The target is a TetR transcriptional regulator from Burkholderiales.

Target sequence: MARPRTFDEDVVIARAAEVFGRIGYNACSVDDLVEATALHRGSLYKAFGSKRGLFERVLDQALVGEWYRDPAVLDLLITALRELAPTDLPIAARCRDALQAYGEHAAELLGARLLDHLPTHDSNKE

Starting minibinder sequence: NFRDAFDELDRMDDATQDRFGRFFRENNDNEDYGYLAEDAEAADRIFFEIFLRFLQWRRQQQQQ

Folding the sequences together gives this model.
């Protein structure tokens, strides 16, 4: 058998997305990504260029279809808006395009997702 | 050692890490590596060597 693909990019991107969404972009180290994706450091840089490059692929894969229905995608978009968009024009443009396509209630969408993280909100749903 | 180099890279800003990523792609001749390579030590050594060359290259650019 010819050498098989030794990783599935979609799986790697999904594992990275989980980490970025859970702990944020700046707090996420390359070590965290290596551990979560099972890629060697060189493989990560070769395939994605950098932590930022990997996040860009995460965002690209996430912002498709009815992305607004997926809480994990909302967490990624919130992360991108807070940690990257202020200084990263391509990321800011990507976020802007997705939110404009969603429409006039985008702020409410994101705000509702932020409030869902409150522990007392979850406790009240017993 | 490798850990110190990895920690140094992790502390670099996004722009510098992006420049390293481009440098790594241009200076890594191993086209057929599996991303889950069976020899982690060899992969770490190649990464480390290219990172050291990147630091040297950056230093020369800053001096010119």
């Amino acid at each position: 058998m010819a050498r098989p693909r030794t990783f599935d990019e979609d799986v790697v991107i999904a594992r990275a997305a989980e980490v970025f969404g859970r702990i944020g972009y700046n707090a996420c180290s390359v070590d965290d990504l290596v551990e979560a994706t099972a890629l060697h450091r060189g493989s990560l840089y070769k395939a994605f260029g950098s932590k930022r490059g990997l996040f860009e692929r995460v965002l690209d894969q996430a912002l498709v279809g009815e992305w607004y229905r997926d809480p994990a995608v909302l967490d990624l978009l919130i992360t991108a808006l807070r940690e990257l968009a202020p200084t990263d024009l391509p990321i800011a443009a990507r976020c802007r395009d997705a939110l404009q396509a969603y429409g006039e209630h985008a702020a409410e969408l994101l705000g509702a997702r932020l409030l869902d993280h409150l522990p007392t909100h979850d406790s009240n749903k017993e | 050692n490798f850990r110190d180099a990895f920690d140094e890279l992790d502390r670099m800003d996004d722009a510098t890490q992006d420049r390293f990523g481009r440098f790594f792609r241009e200076n890594n001749d191993n086209e057929d590596y599996g991303y889950l390579a069976e020899d982690a030590e060899a992969a770490d050594r190649i990464f480390f060597e290219i990172f050291l060359r990147f630091l040297q290259w950056r230093r020369q650019q800053q001096q010119q």

All structures and changes in binding described here come from a computational model, and none has been measured.

## Step 1: Positions 25 and 47

The binder edits Arg25→Ile and Phe47→Tyr together score far below the starting design, which remains the current lead. In helix 2, Arg25 hydrogen-bonds to the backbone of target Lys46 and Ala47, while Phe47 in helix 3 rests on target Arg41, Gly42 and Tyr45. The model cannot place the variant reliably, and either edit could be responsible.

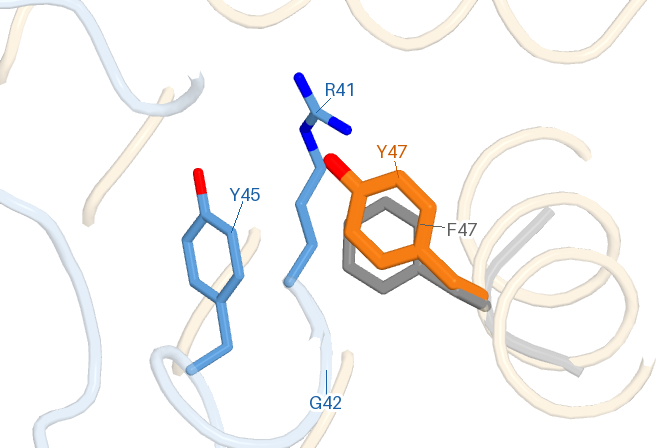
Phe47→Tyr, with the old side chain gray, the new one orange, and target Arg41, Gly42 and Tyr45 blue. Each close-up shows one of several predicted models, with close polar atoms joined by dashes; some don't hold up in repeat predictions, and the text doesn't count them.

## Step 2: Tyrosine at 20

Phe20→Tyr, in helix 2, comes out behind in the prediction. The original ring lies against target Tyr45. The variant's position is uncertain, but its only addition is a hydroxyl, which suggests that a polar group is unwelcome here.

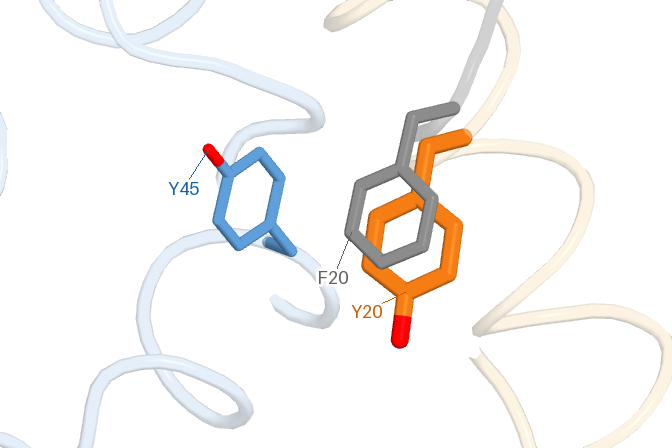
Phe20→Tyr beside target Tyr45.

## Step 3: Valine at 20

Phe20→Val also scores below the current lead. No dependable arrangement emerges, though a short, branched valine probably cannot reach target Tyr45 as the ring does. Being hydrophobic appears not to be enough.

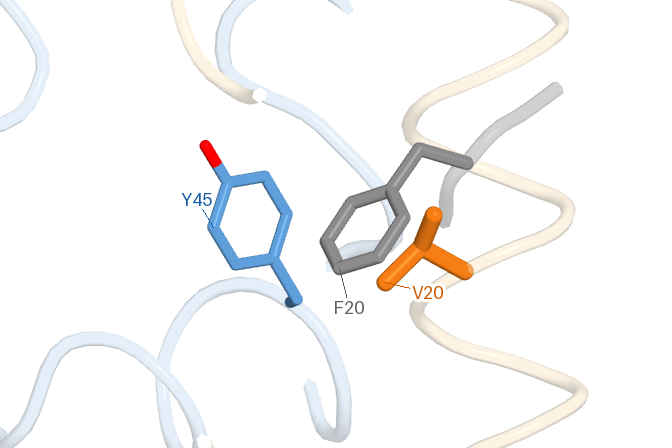
Phe20→Val beside target Tyr45.

## Step 4: Positions 10 and 20

With Asp10→Tyr and Phe20→Asp, the design is far less likely to bind, by the model. Asp10, in helix 1, hydrogen-bonds to the backbone of target Val30. Extra bulk there and a charge against target Tyr45 could both hurt, but the new contacts cannot be trusted.

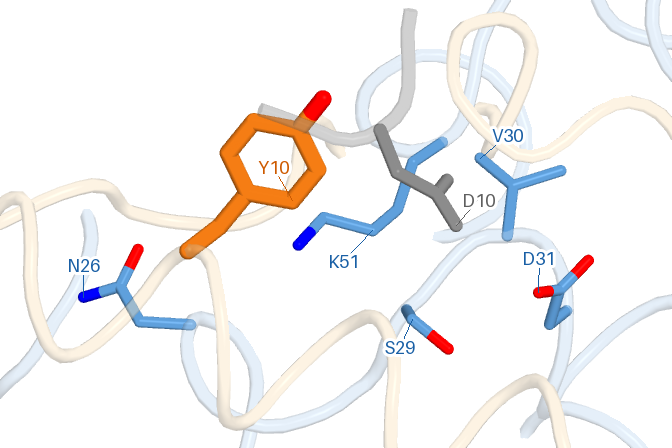
Asp10→Tyr overlaid on the earlier pose, near target Ser29, Val30 and Asp31.

## Step 5: Positions 36 and 38

Leu36→Pro with Glu38→Asp scores about level with the current lead, and neither is kept. Both sit in the binder's loop. Proline gives up leucine's contact with target Ala38, apparently at little cost, and neither acid at 38 holds a steady contact.

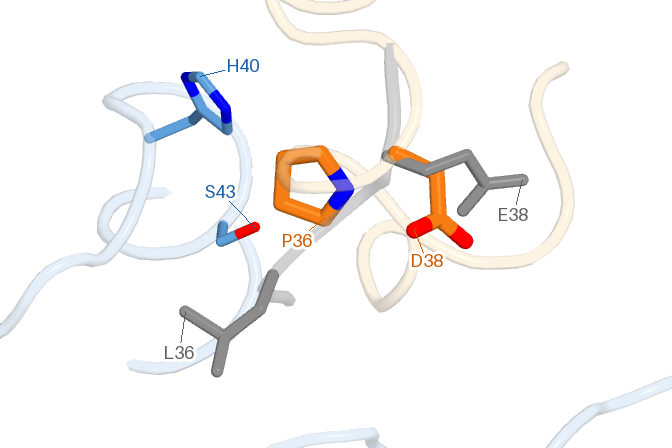
Leu36→Pro and Glu38→Asp near target His40 and Ser43, with the old binder overlaid on the new pose.

## Step 6: Positions 14 and 20

Asp14→Trp and Phe20→Leu come out behind in the prediction. In helix 2, Asp14 touches and hydrogen-bonds to target Tyr25. Tryptophan may disrupt that bond, and leucine lacks a flat ring to lay against target Tyr45, but the model finds no convincing placement to confirm either idea.

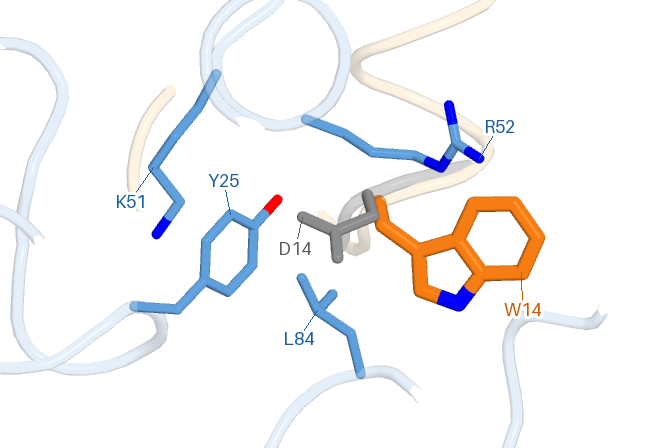
Asp14→Trp overlaid on the earlier pose, near target Tyr25, Lys51, Arg52 and Leu84.

## Step 7: Positions 18 and 33

The pair Asp18→Leu and Tyr33→Glu scores below the current lead. Position 18, in helix 2, trades a hydrogen bond to target Ser50 for contact with Gly49. In the loop, Tyr33 only grazes target Arg3, whereas Glu33 forms a salt bridge with target Lys46 and bonds through its backbone to Thr6. Binder Asp14 also leaves target Tyr25 for Ser50. The disturbance along helix 2 may outweigh the loop's gains.

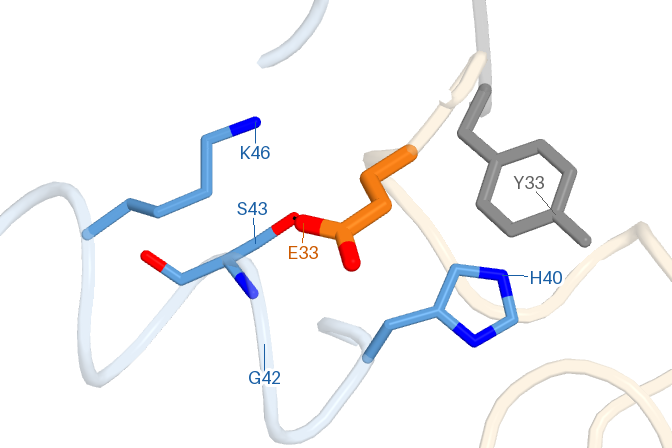
Tyr33→Glu near target His40, Ser43 and Lys46, with the old binder overlaid on the new pose.

## Step 8: Proline at 24

Phe24→Pro falls far behind in the prediction. Phe24 covers target Gly42, Tyr45 and Lys46. Proline removes that ring and, lacking a backbone NH, probably distorts helix 2, although the variant's binding geometry is unresolved.

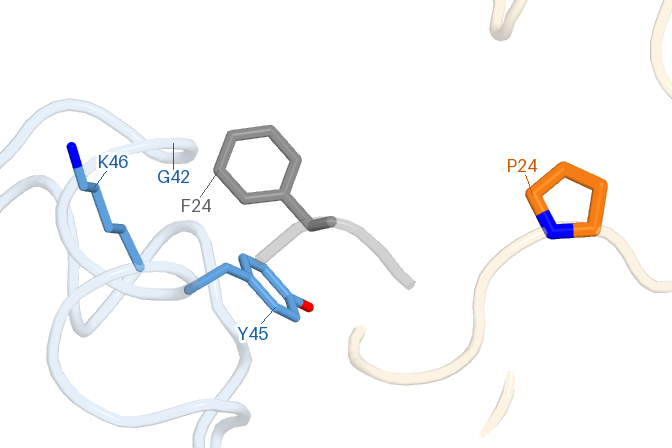
Phe24→Pro overlaid on the earlier pose, facing target Gly42, Tyr45 and Lys46.

## Step 9: Positions 10 and 24

Asp10→Asn with Phe24→Tyr scores above the current lead and replaces it. Asp10 sits close to another negative charge, target Asp31. Neutral asparagine hydrogen-bonds to that residue instead, keeps the bond to the target's Val30 backbone and touches Ser29. Tyr24 retains phenylalanine's contacts.

In the binder's loop, Tyr35 gains a hydrogen bond to the backbone of target Asp8, and Leu36 reaches target His40. Relief of charge repulsion is a plausible explanation, though neither edit is tested alone.

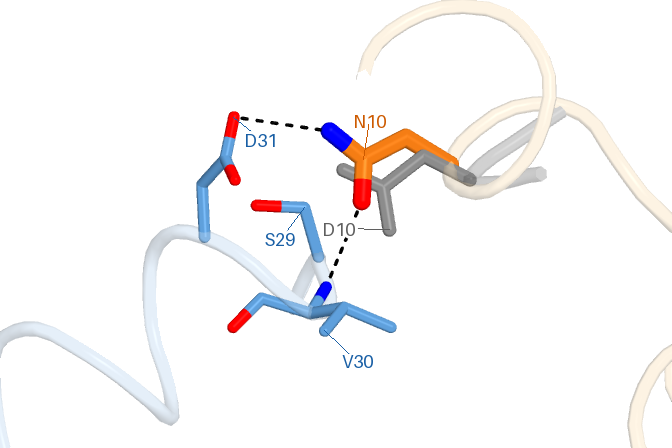
Asp10→Asn beside target Ser29, Val30 and Asp31.

## Step 10: Tyrosine at 47

By the model, Phe47→Tyr alone makes binding far less likely. The variant cannot be placed with confidence, but the ring's seat on target Arg41, Gly42 and Tyr45 may leave no room for a hydroxyl. This edit could be enough to explain step 1.

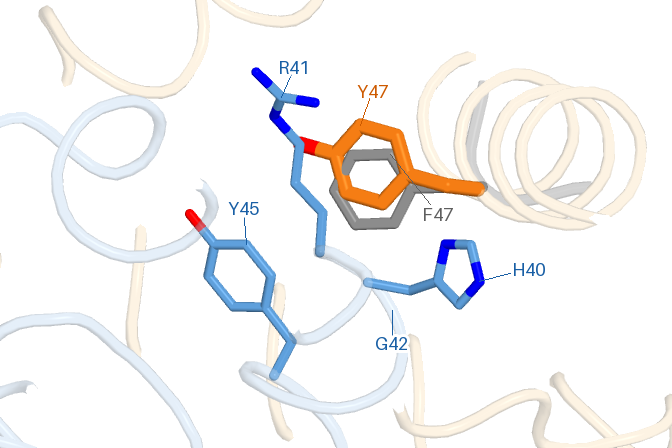
Phe47→Tyr among target His40, Arg41, Gly42 and Tyr45.

## Step 11: Positions 17 and 18

Gln17→Asp and Asp18→Glu come out ahead in the prediction, and both are carried forward. In helix 2, Asp17 keeps glutamine's hydrogen bond to target Tyr45, settles against Tyr45 and Ser50, and bonds to the backbone of Lys51. The longer Glu18 exchanges a hydrogen bond to target Ser50 for simple contact and reaches Arg52 in a salt bridge. Acids seem to suit this basic patch, even though binder Arg3 loses its salt bridge to target Asp31.

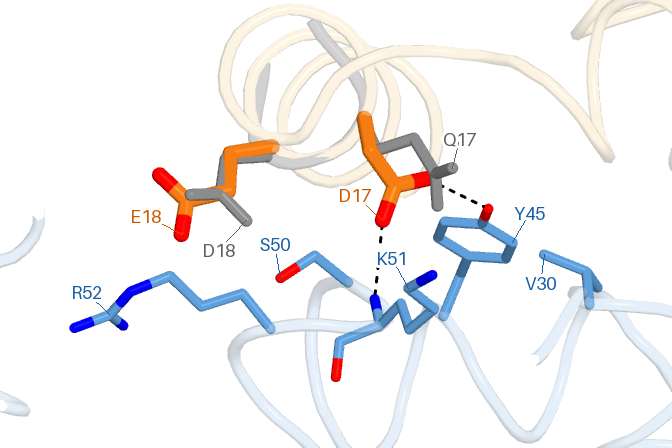
Gln17→Asp and Asp18→Glu near target Tyr45, Ser50, Lys51 and Arg52.

## Step 12: Positions 47 and 48

Phe47→Ala plus Phe48→Glu scores far below the current lead. Alanine only brushes target Gly42, where the ring also covers Arg41 and Tyr45. Phe48 leans on target Arg41, but glutamate finds no lasting partner despite its opposite charge. Helix 3 appears to depend on aromatic packing.

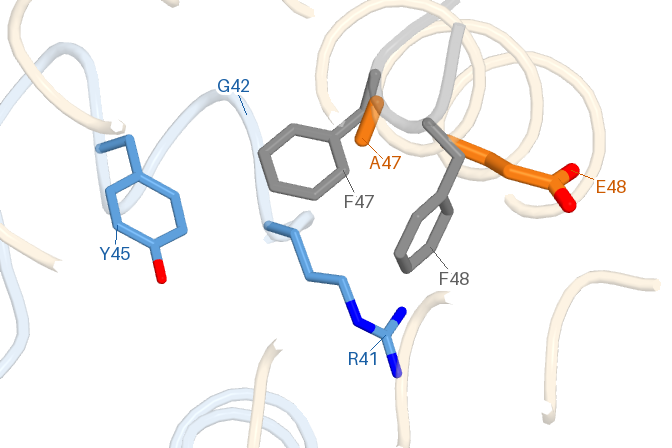
Phe47→Ala and Phe48→Glu facing target Arg41, Gly42 and Tyr45.

## Step 13: Positions 10 and 20

Asn10→Tyr and Phe20→Thr leave the design far behind in the prediction. They remove the amide that bonds to target Val30 and Asp31 and the ring that meets target Tyr45. As in step 4, the new interface is uncertain and the two effects cannot be separated.

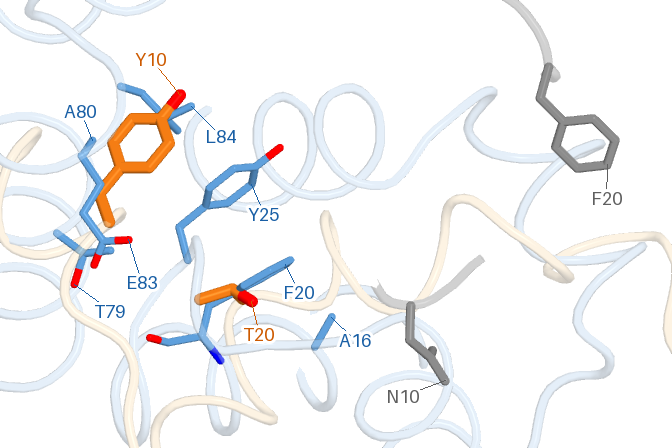
Asn10→Tyr and Phe20→Thr overlaid on the earlier pose, with target residues including Tyr25, Glu83 and Leu84.

## Step 14: Glutamate at 36

Leu36→Glu is less likely to bind, by the model. In the current lead, this loop leucine nestles against target Ala38, Leu39 and His40 and shares a backbone hydrogen bond with Ala38. Glutamate merely skims target His40. Since proline is tolerated in step 5, on an earlier lead, the trouble may be charge on a largely nonpolar patch.

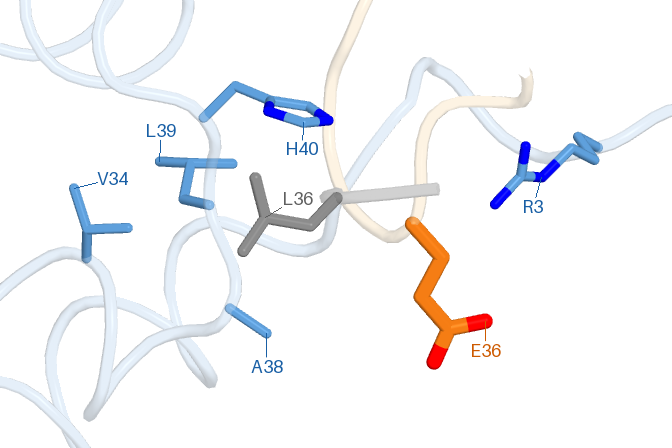
Leu36→Glu near target Val34, Ala38, Leu39 and His40.

## Step 15: Valine at 9

Leu9→Val, in helix 1, scores above the current lead and is kept. Both side chains touch target Val30 and Tyr45. Elsewhere, binder Leu36 gains contact with target Val34, while binder Tyr35 and Phe48 lose target Val12 and Arg41, respectively, and binder Asp7 nears the like charge of target Asp31. These mixed shifts do not clearly explain the gain.

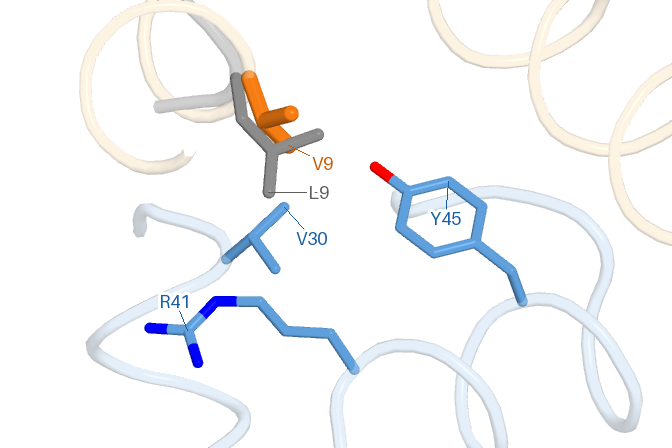
Leu9→Val beside target Val30, Arg41 and Tyr45.

## Step 16: Positions 25 and 34

Arg25→Leu with Gly34→Tyr comes out about even in the prediction, so the current lead stays. Leucine preserves contact with target Lys46. In the loop, glycine bonds through its backbone to target His40 and Ser43. Tyrosine instead bonds to target Arg5 and Thr6 and spreads over a surface including Phe7 and Lys46. Binder Asp32 loses target Ser43 and Lys46, however, and binder Tyr35 loses target Phe7, so gains and losses may cancel.

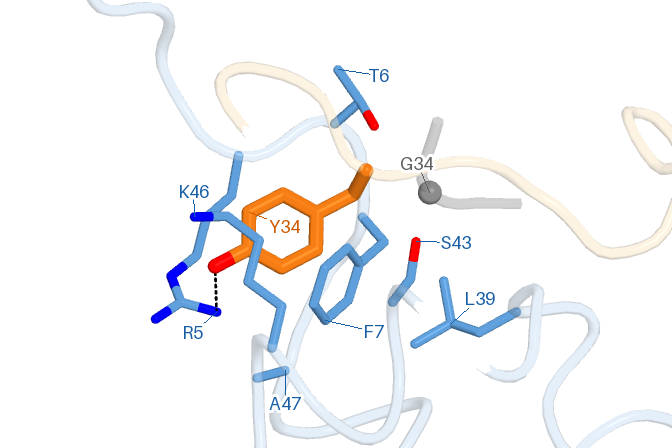
Gly34→Tyr among target Arg5, Thr6, Phe7, Ser43 and Lys46.

## Step 17: Positions 20 and 47

Phe20→Ile and Phe47→Ile together score far below the current lead. Both original rings touch target Tyr45. The model settles on no reliable complex, but branched isoleucines are probably poor substitutes for those flat faces.

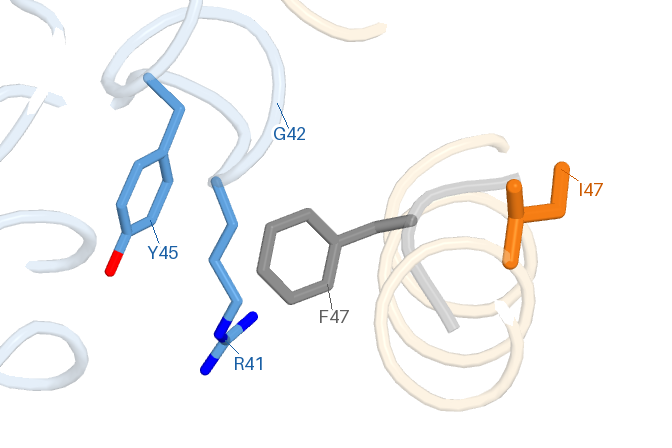
Phe47→Ile overlaid on the earlier pose, facing target Arg41, Gly42 and Tyr45.

## Step 18: Positions 25 and 37

Arg25→Lys and Ala37→Arg leave predicted binding about unchanged and are not kept. Lysine rests on target Lys46 as arginine does. In the loop, Ala37 has no steady partner, while Arg37 touches target Arg3, a contact perhaps offset by their shared positive charge.

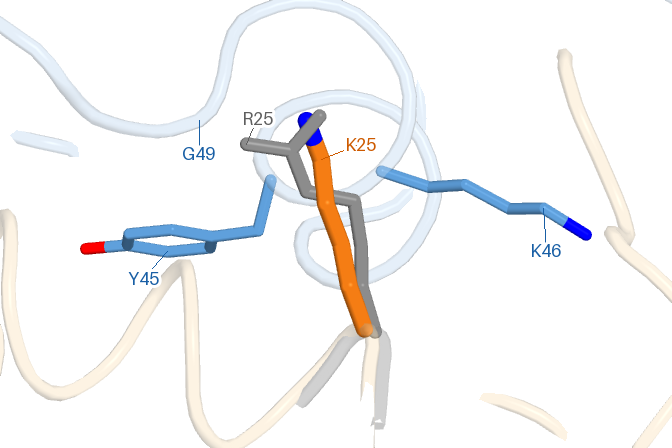
Arg25→Lys near target Tyr45, Lys46 and Gly49.

## Step 19: Glutamine at 17

The reversal Asp17→Gln comes out behind in the prediction. Glutamine still hydrogen-bonds to target Tyr45 and the Lys51 backbone, and even adds packing against Lys51, although binder Glu18 slips off target Ser50. This isolates a benefit of Asp17, plausibly its shorter reach or its negative charge near target Lys51 and Arg52.

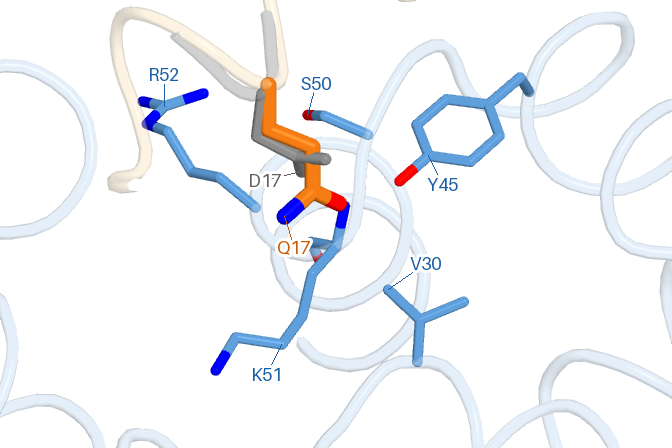
Asp17→Gln near target Tyr45, Ser50, Lys51 and Arg52.

## The resulting design

The best design is the lead from step 15, carrying Leu9→Val, Asp10→Asn, Gln17→Asp, Asp18→Glu and Phe24→Tyr. It comes out far ahead of the start in the prediction, and its interface is modelled with confidence.

Final sequence: NFRDAFDEVNRMDDATDERFGRFYRENNDNEDYGYLAEDAEAADRIFFEIFLRFLQWRRQQQQQ

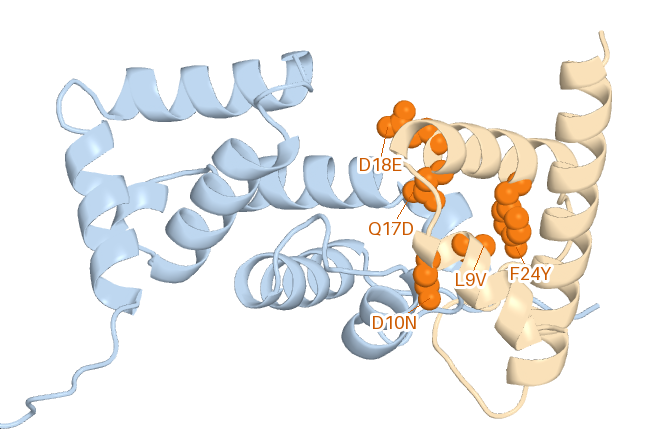
The final complex, with the target pale blue, the binder pale orange and the changed side chains as orange spheres.

## What the predictions favor

The predictions favor an aromatic core against target Arg41, Gly42 and Tyr45: phenylalanine at binder positions 20 and 47, and tyrosine or phenylalanine at 24. Beside it, valine is preferred to leucine at 9.

Around that core, they favor polar groups matched to the target's local charge. The best design has neutral Asn10 facing target Asp31, and acidic Asp17 and Glu18 facing target Lys51 and Arg52, though only Asp17 is tested separately. Binder position 36 suits a nonpolar residue near target Ala38, while 25 appears to accept leucine or lysine.

The changes to avoid are added hydroxyls or lost rings at 20 and 47, proline at 24 and glutamate at 36. Tyrosine at 10, tryptophan at 14 and leucine at 18 are also suspect, but appear only in paired edits. Extra loop contacts do not by themselves ensure better predicted binding.